The target is Transcriptional repressor PaaX-like central Cas2-like domain-containing protein, from the Parcubacteria group.

Target sequence: MIDRLKRKNIIEKQLTGVILSKNGKEYVRRKIDSLKQFSKPKNISKDKNLLLMFDVPTERKPEREWLRWHLKKFDYMMIQKSVWVGPSPLPAEFKKYLEEIKLDKCIRIFKLARSYIE

Starting nanobody, numbered sequentially along the chain: QVQLVESGGGLVQPGGSLRLSCAASGFTISRNFMSWVRQAPGEGFEWVSSILANGRILDGDSAKGRFTTSRDDAKNTLYLQMSNLQPEDTGVYYCATAYDDDDGDSHISWGQGTQVTVSS

The predicted pose of the binder on its target:
Amino acid sequence: MIDRLKRKNIIEKQLTGVILSKNGKEYVRRKIDSLKQFSKPKNISKDKNLLLMFDVPTERKPEREWLRWHLKKFDYMMIQKSVWVGPSPLPAEFKKYLEEIKLDKCIRIFKLARSYIE
Amino acid sequence: QVQLVESGGGLVQPGGSLRLSCAASGFTISRNFMSWVRQAPGEGFEWVSSILANGRILDGDSAKGRFTTSRDDAKNTLYLQMSNLQPEDTGVYYCATAYDDDDGDSHISWGQGTQVTVSS
Repeated sequence: MIDRLKRKNIIEKQLTGVILSKNGKEYVRRKIDSLKQFSKPKNISKDKNLLLMFDVPTERKPEREWLRWHLKKFDYMMIQKSVWVGPSPLPAEFKKYLEEIKLDKCIRIFKLARSYIE
Repeated sequence: QVQLVESGGGLVQPGGSLRLSCAASGFTISRNFMSWVRQAPGEGFEWVSSILANGRILDGDSAKGRFTTSRDDAKNTLYLQMSNLQPEDTGVYYCATAYDDDDGDSHISWGQGTQVTVSS
């Protein structure tokens, strides 16, 4: 066992880790709630002809969770956590907002030659 | 550490063929989404094709009818067989993978690319 001062430091690290985890979850929720919310488009095509890939840095985890939530709402299907296929077009106001919050630079959107069939 | 190394590029006459290779290390290609992407001089990136973990191929318009994506799981290598090449196919060809790191974050990793030049 490390001396008494190091034991106290270890306990504080564990408590700090727990507090940061709780505070981290609250930060993510508050940040997501602060981002603009978009409704499911009324006329979503059944054809999945866009490939969407993203690489959002760890410090922007709230925006990444917000993005995934909207992709699900827009009927995009997840192939991998950062690789999705879905209908064209991605809503225009959503795309504009991605540019406003500078998330567009983390996202690549490509057109499939043929619609993806599950 | 994830590494992707493209090879097989070069100078070819219009109508010619090339086979590009992408040797992967630090991960298993058969378990990940793998892509070919290209960039012409002064242009943005154009997606060429992808292969899913289950072996399914997704193609962009540039690949349809002329390019075939495949992989050799034993060699951990991705391939792009290109045929009937035209000057418009000139550019740097990259392979890319989407993977999860040890921290649970998802990333896209790129190779350094291989130059393809189609010129008479």

All structures and binding changes here are computed predictions, not measurements.

The first design applies S50I/R56A/D100Y to the starting nanobody, the initial reference. In CDR2, S50 grazes target L51, while R56 rests on target Y116 and hydrogen-bonds to the I117 backbone. D100 in CDR3 just reaches target K81. With these mutations in place, predicted binding falls sharply. No reliable complex emerges, and the three effects cannot be separated.

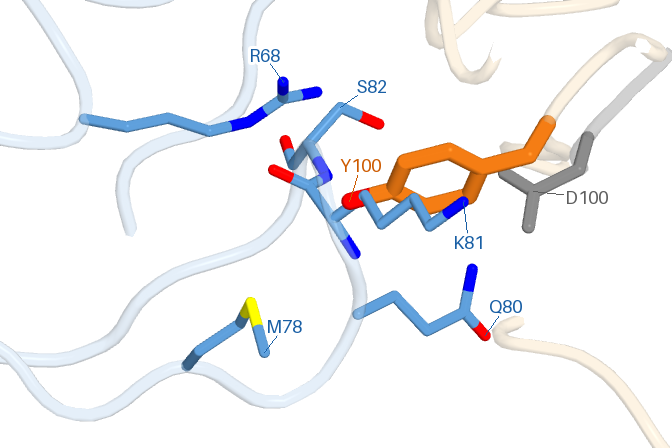
D100Y overlaid on the reference pose near target Q80, K81 and S82, with the old side chain gray, the new one orange and target residues blue. In every panel, a dashed line is a polar contact in that particular model; only those that persist from model to model count as bonds in the text.

F33R changes a CDR1 ring that lies against target L51, M53 and V83, at a residue that also makes a backbone hydrogen bond with Q80. The variant's predicted affinity drops steeply. It has no dependable pose, probably because this hydrophobic patch cannot compensate for burying a charge.

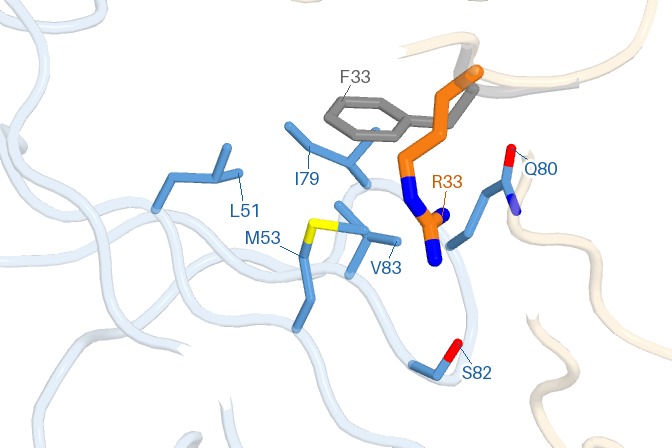
F33R overlaid on the reference pose near target L51, M53 and V83.

I108V shortens a CDR3 side chain that contacts target M53, F54 and D55. Against the target, the variant is predicted to perform worse than the reference. Valine keeps M53 and D55 but loses F54 and a backbone hydrogen bond with D55, which suggests that reach matters here.

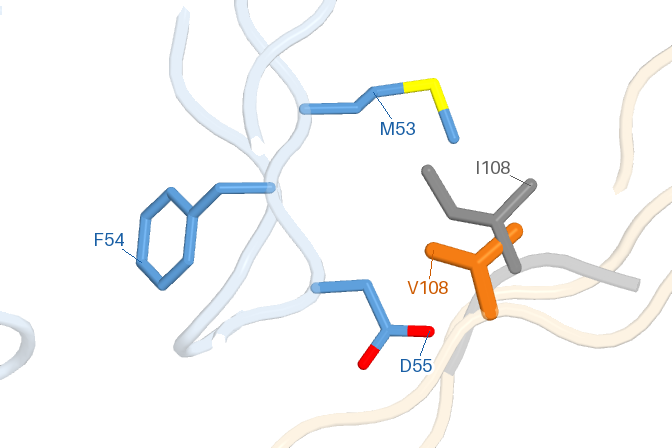
I108V beside target M53, F54 and D55.

S106P replaces a CDR3 serine that sits against target S82. Introduce it and the model shows no real shift in binding. Proline keeps that contact and adds target R64, while framework W47 loses target K111, so the changes may offset each other.

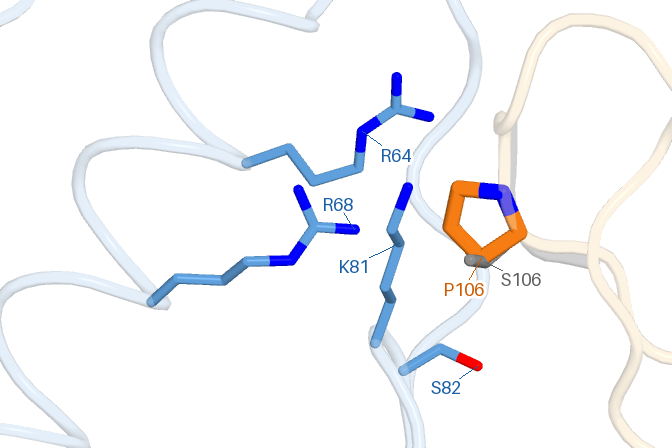
S106P near target R64 and S82.

L52I/L58R/I108V combines the shorter residue at 108 with changes to two CDR2 leucines: L52 touches target I79, and L58 lies on target L112 and Y116. Next to the reference, the variant is predicted to bind far worse. No credible pose is found. I108V alone costs less, so the CDR2 mutations probably add to the damage.

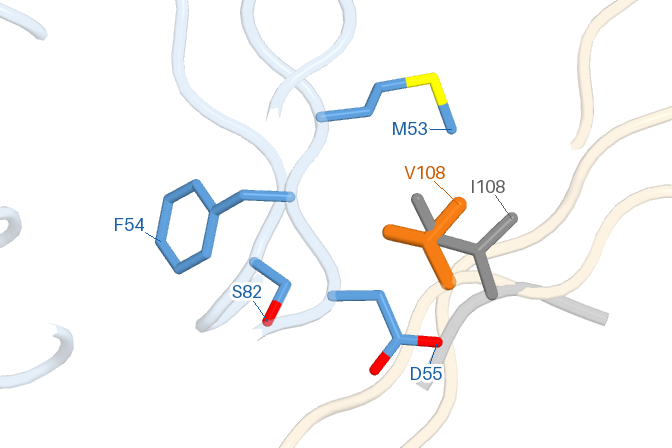
I108V with target M53, F54, D55 and S82.

I108E puts an acid in place of the isoleucine that contacts target M53, F54 and D55. With it in place, predicted binding rises, and this design becomes the reference. The glutamate forms a salt bridge with the target's own R108, and binder D100 gains hydrogen bonds to target K81 and S82. These gains apparently outweigh the lost packing and the like charge of nearby target D55.

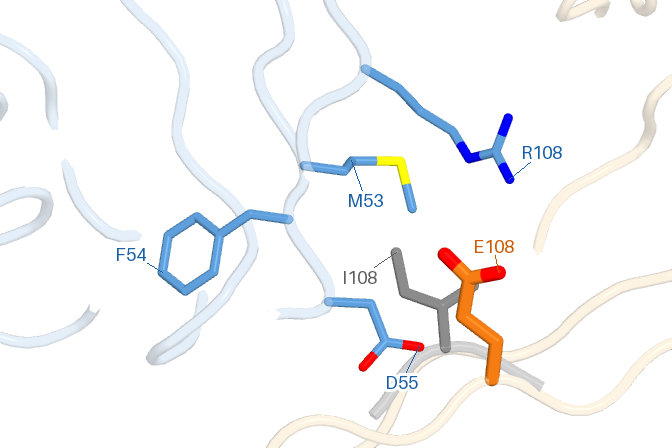
I108E near target D55 and R108.

S50I/S106E enlarges two serines with only glancing contacts, S50 with target L51 and S106 with target F54, D55 and S82. Predicted affinity decreases. I50 reaches target M53 and V83, but the pose shifts, taking binder F33 and W47 off target L51. E106 hydrogen-bonds to target S82 but sits near the negative D55. Either crowding or repulsion could be responsible.

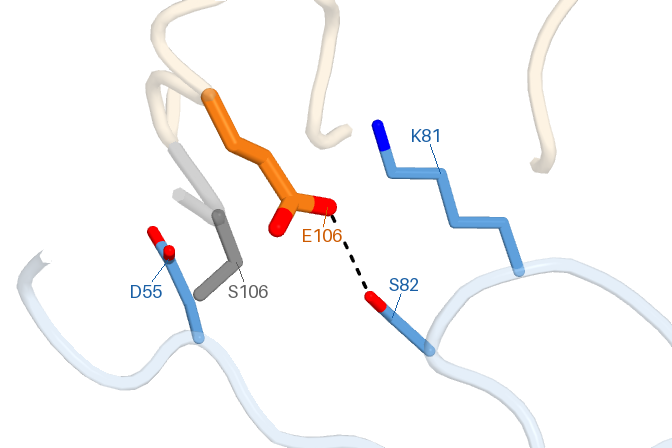
S106E near target D55, K81 and S82, with the earlier binder overlaid on the new pose.

A98Y adds a ring at a CDR3 position that makes a backbone hydrogen bond with target Q80. The variant is predicted to perform on par with the reference. Tyrosine keeps the bond and settles against target M53, F54 and V83. There seems to be room for it, but the contacts do not explain why it brings no gain.

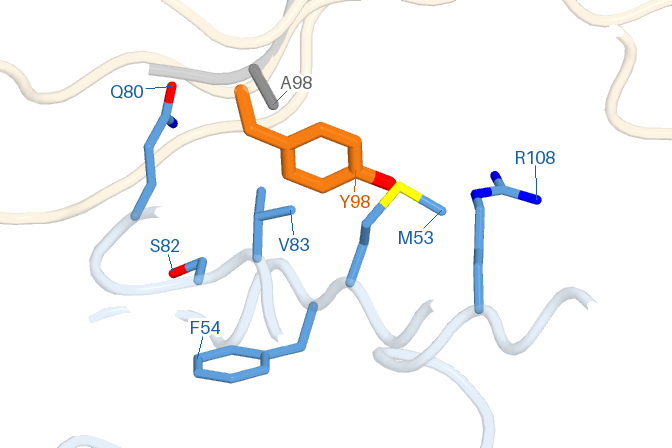
A98Y beside target M53, F54, Q80 and V83.

S50I/G104S/E108R alters the serine near target L51, a CDR3 glycine that skims target R64, R68 and K81, and the glutamate paired with target R108. Introduce these and the result is a large decline in predicted binding. Binder R108 pairs with target D55, S104 finds no lasting partner, and I50 presses on target L51. The pose moves, and binder F33 and W47 again lose L51, which casts suspicion on the recurring S50I.

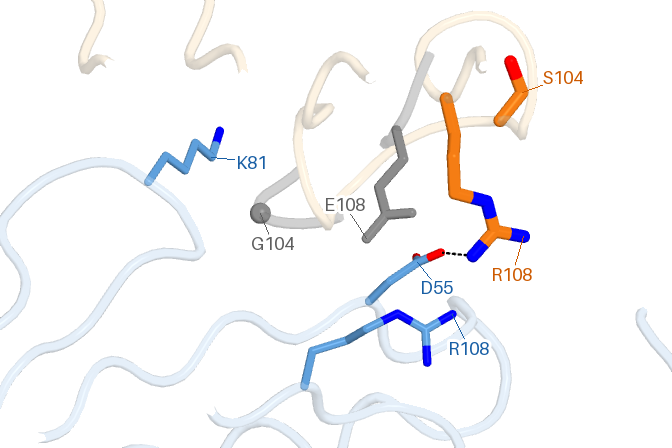
E108R and G104S with target D55, K81 and R108.

L52M/D59G/D100N changes L52, which touches target I79; D59 in CDR2, which bonds backbone to backbone with target A113; and D100, which hydrogen-bonds to target K81 and S82. The variant is expected to bind far worse than the reference. No reliable complex is modelled. Glycine might loosen the backbone pairing, but it is not tested alone.

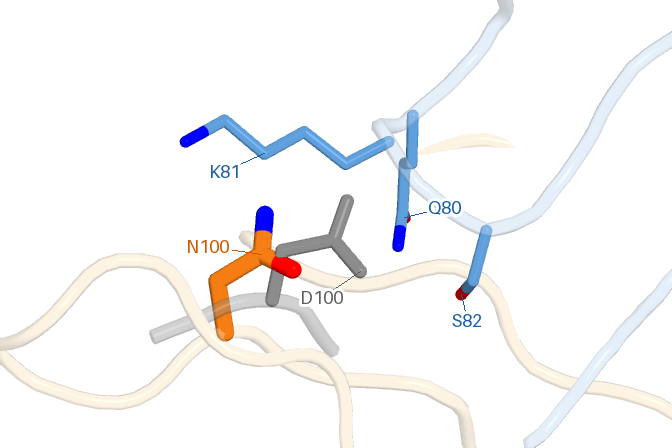
D100N with target Q80, K81 and S82.

L52D/G104D places acids at the leucine on target I79 and the glycine near target R64, R68 and K81. With both in place, predicted binding stays level. D52 hydrogen-bonds to target Y116, while D104 forms a salt bridge with target K81 and a backbone hydrogen bond with R68. These polar contacts may make up for the lost leucine packing.

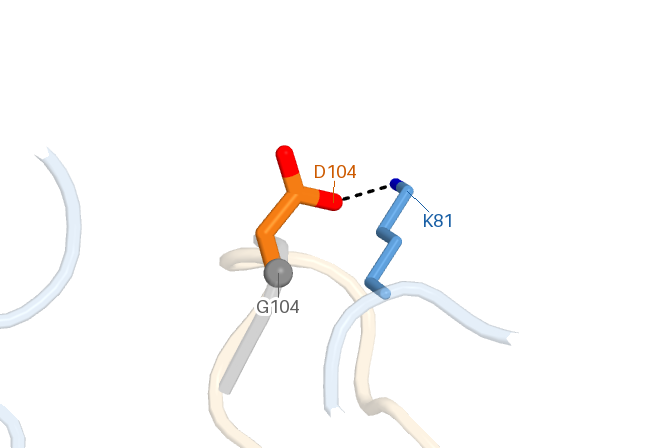
G104D beside target K81.

L58R on its own replaces the leucine nestled against target L51, L112 and Y116. Predicted affinity decreases greatly. The model finds no convincing pose, probably because a charged group suits this nonpolar surface poorly. This mutation could be enough to explain the L52I/L58R/I108V result.

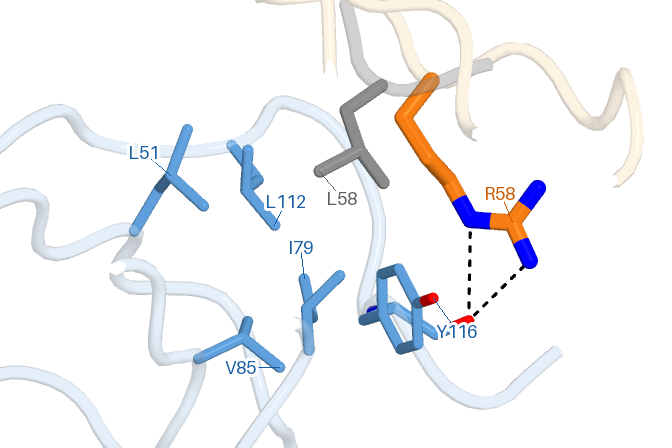
L58R with target L51, L112 and Y116.

D100L removes the carboxylate from the residue that hydrogen-bonds to target K81 and S82. Against the target, the variant is predicted to perform about as well as the reference. Leucine still touches K81 but makes none of those bonds, so they appear dispensable and may not be the main reason I108E helps.

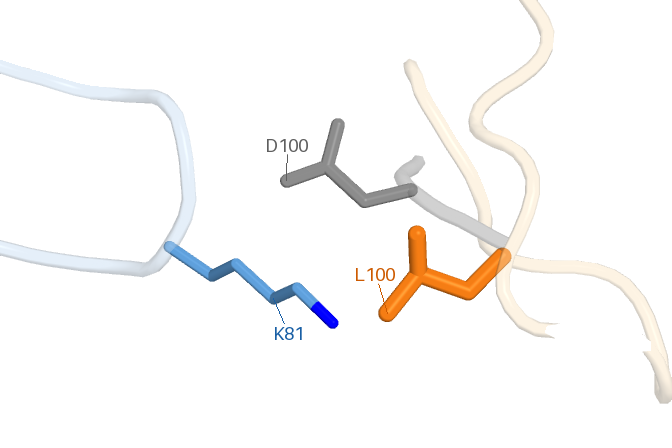
D100L beside target K81, with the earlier binder overlaid on the new pose.

S50L alone enlarges the serine that brushes target L51. Introduce it and predicted binding declines sharply. Leucine reaches target M53, but binder F33 loses target L51, as in the posed S50I designs, and D100 loses its bond to the target K81 backbone. Bulk at 50 seems to displace neighbouring contacts even when the side chain is hydrophobic.

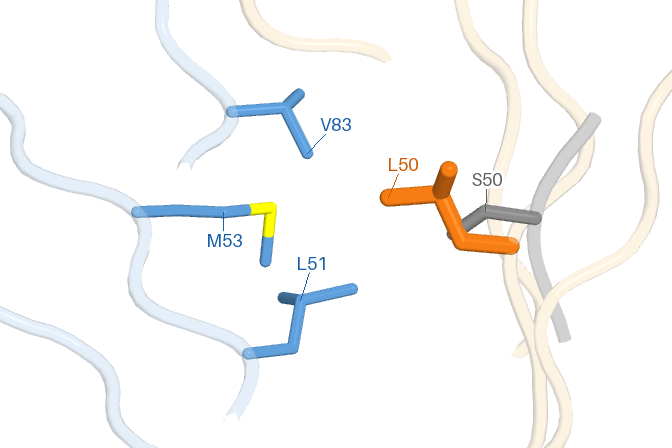
S50L among target L51, M53 and V83.

F33V trims the ring lying on target L51, M53 and V83. The variant is predicted to bind about as well as the reference. Valine contacts target V83 and Q80, with a backbone hydrogen bond to the latter. Together with F33R, this suggests that nonpolar character matters more than size at 33.

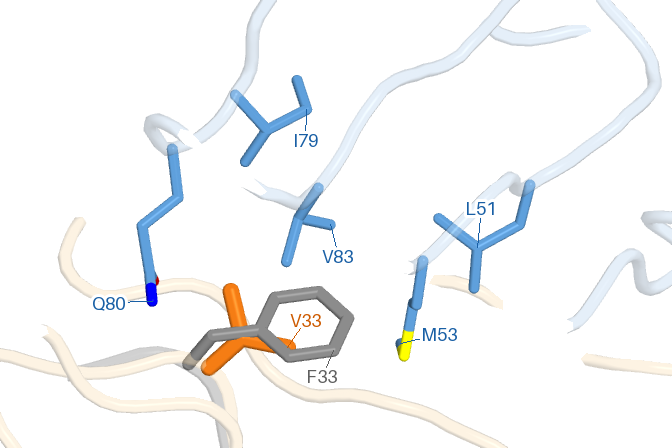
F33V near target L51, M53, Q80 and V83.

N32Q/R56N/E108R changes N32 in CDR1, which has no lasting target contact; R56, which touches target Y116 and the I117 backbone; and E108, which pairs with target R108 near D55. With these in place, predicted binding rises, and the design becomes the reference. Q32 still has no steady partner, N56 both rests on and hydrogen-bonds to target Y116, and binder R108 bonds to the target F54 backbone. Relief of repulsion from target D55 may help, though no mutation is isolated. The earlier loss with E108R more likely comes from its companions.

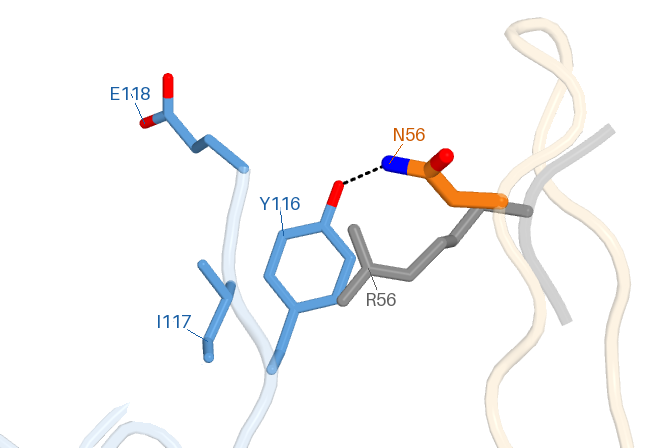
R56N near target Y116, I117 and E118.

S50R/L58Y/S106D alters the serine near target L51, the leucine on target L51, L112 and Y116, and the serine that grazes target D55 and S82. Predicted affinity falls a long way. There is no trustworthy pose. Bulk at 50, a ring at 58 and an acid near target D55 are all plausible causes.

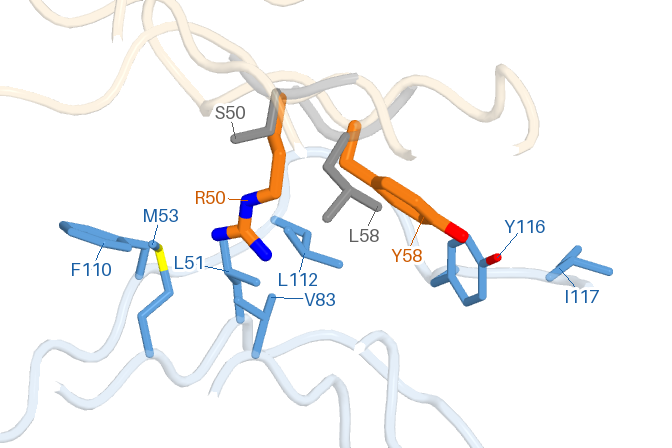
L58Y and S50R overlaid on the reference pose near target L51, M53, L112 and Y116.

F33V/L58Q/D105H changes F33, now on target M53 and V83; L58, on target L51, L112 and Y116; and D105 in CDR3, which hydrogen-bonds to target T58 and forms a salt bridge with R64. The variant is predicted to perform far worse than the reference. No reliable complex results. Since F33V alone is tolerated in an earlier background, a polar residue at 58 or loss of the acid at 105 is the likelier cause.

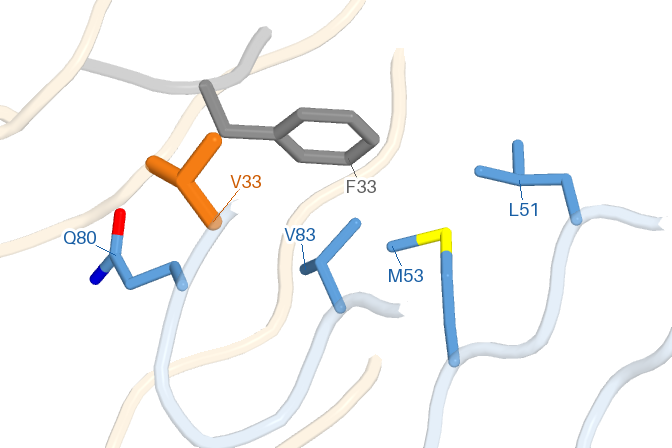
F33V with target L51, M53, Q80 and V83.

D59E/A98V lengthens the acid that pairs with target R114 and the A113 backbone, and enlarges the alanine with a backbone hydrogen bond to target Q80. Introduce both and predicted binding improves, making this the reference. Both positions keep their contacts, while binder S106 gains a hydrogen bond to target S82 and binder R108 a salt bridge with target D55. The benefit may be an indirect settling of CDR3, and neither mutation can be credited alone.

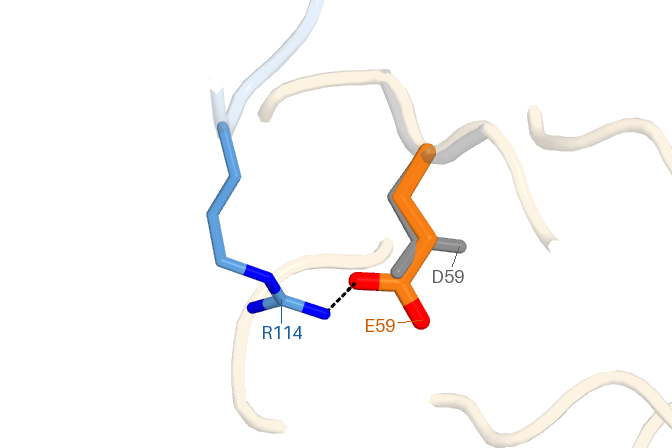
D59E beside target R114, with the earlier binder overlaid on the new pose.

That design is the best overall. It differs from the start by N32Q/R56N/D59E/A98V/I108R and is predicted to bind far better, with a confidently modelled interface.

Final sequence: QVQLVESGGGLVQPGGSLRLSCAASGFTISRQFMSWVRQAPGEGFEWVSSILANGNILEGDSAKGRFTTSRDDAKNTLYLQMSNLQPEDTGVYYCATVYDDDDGDSHRSWGQGTQVTVSS

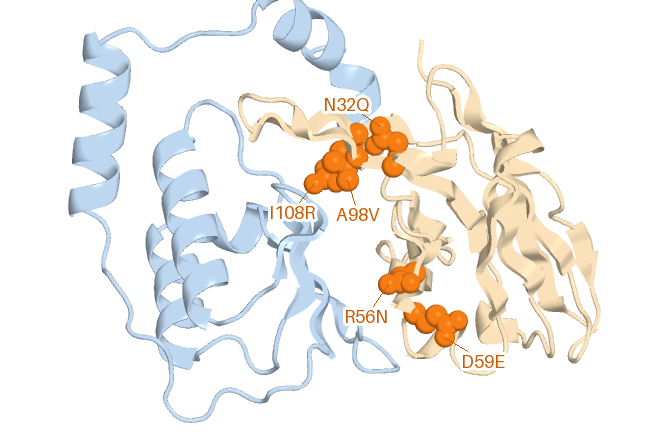
The final complex, with the target pale blue, the binder pale orange and side chains that differ from the start as orange spheres.

The predictions favor a nonpolar core in which binder F33, W47 and L58 cover target L51, M53, V83, F110, L112 and Y116. Position 33 accepts phenylalanine or valine, but not arginine. Position 58 is best left as leucine and 50 as a small serine, since every design that changes either has weaker predicted binding.

Around this core, the favored design uses polar side chains: asparagine at 56 against target Y116, acids at 59 and 105 facing target R114 and R64, and a long charged residue at 108. There, glutamate can pair with target R108, or arginine with target D55 as in the best design. Positions 98 and 100 are more forgiving, and 106 tolerates proline. The predictions argue against charge in the core, bulk at 50, valine at 108 and, less certainly, an acid at 106.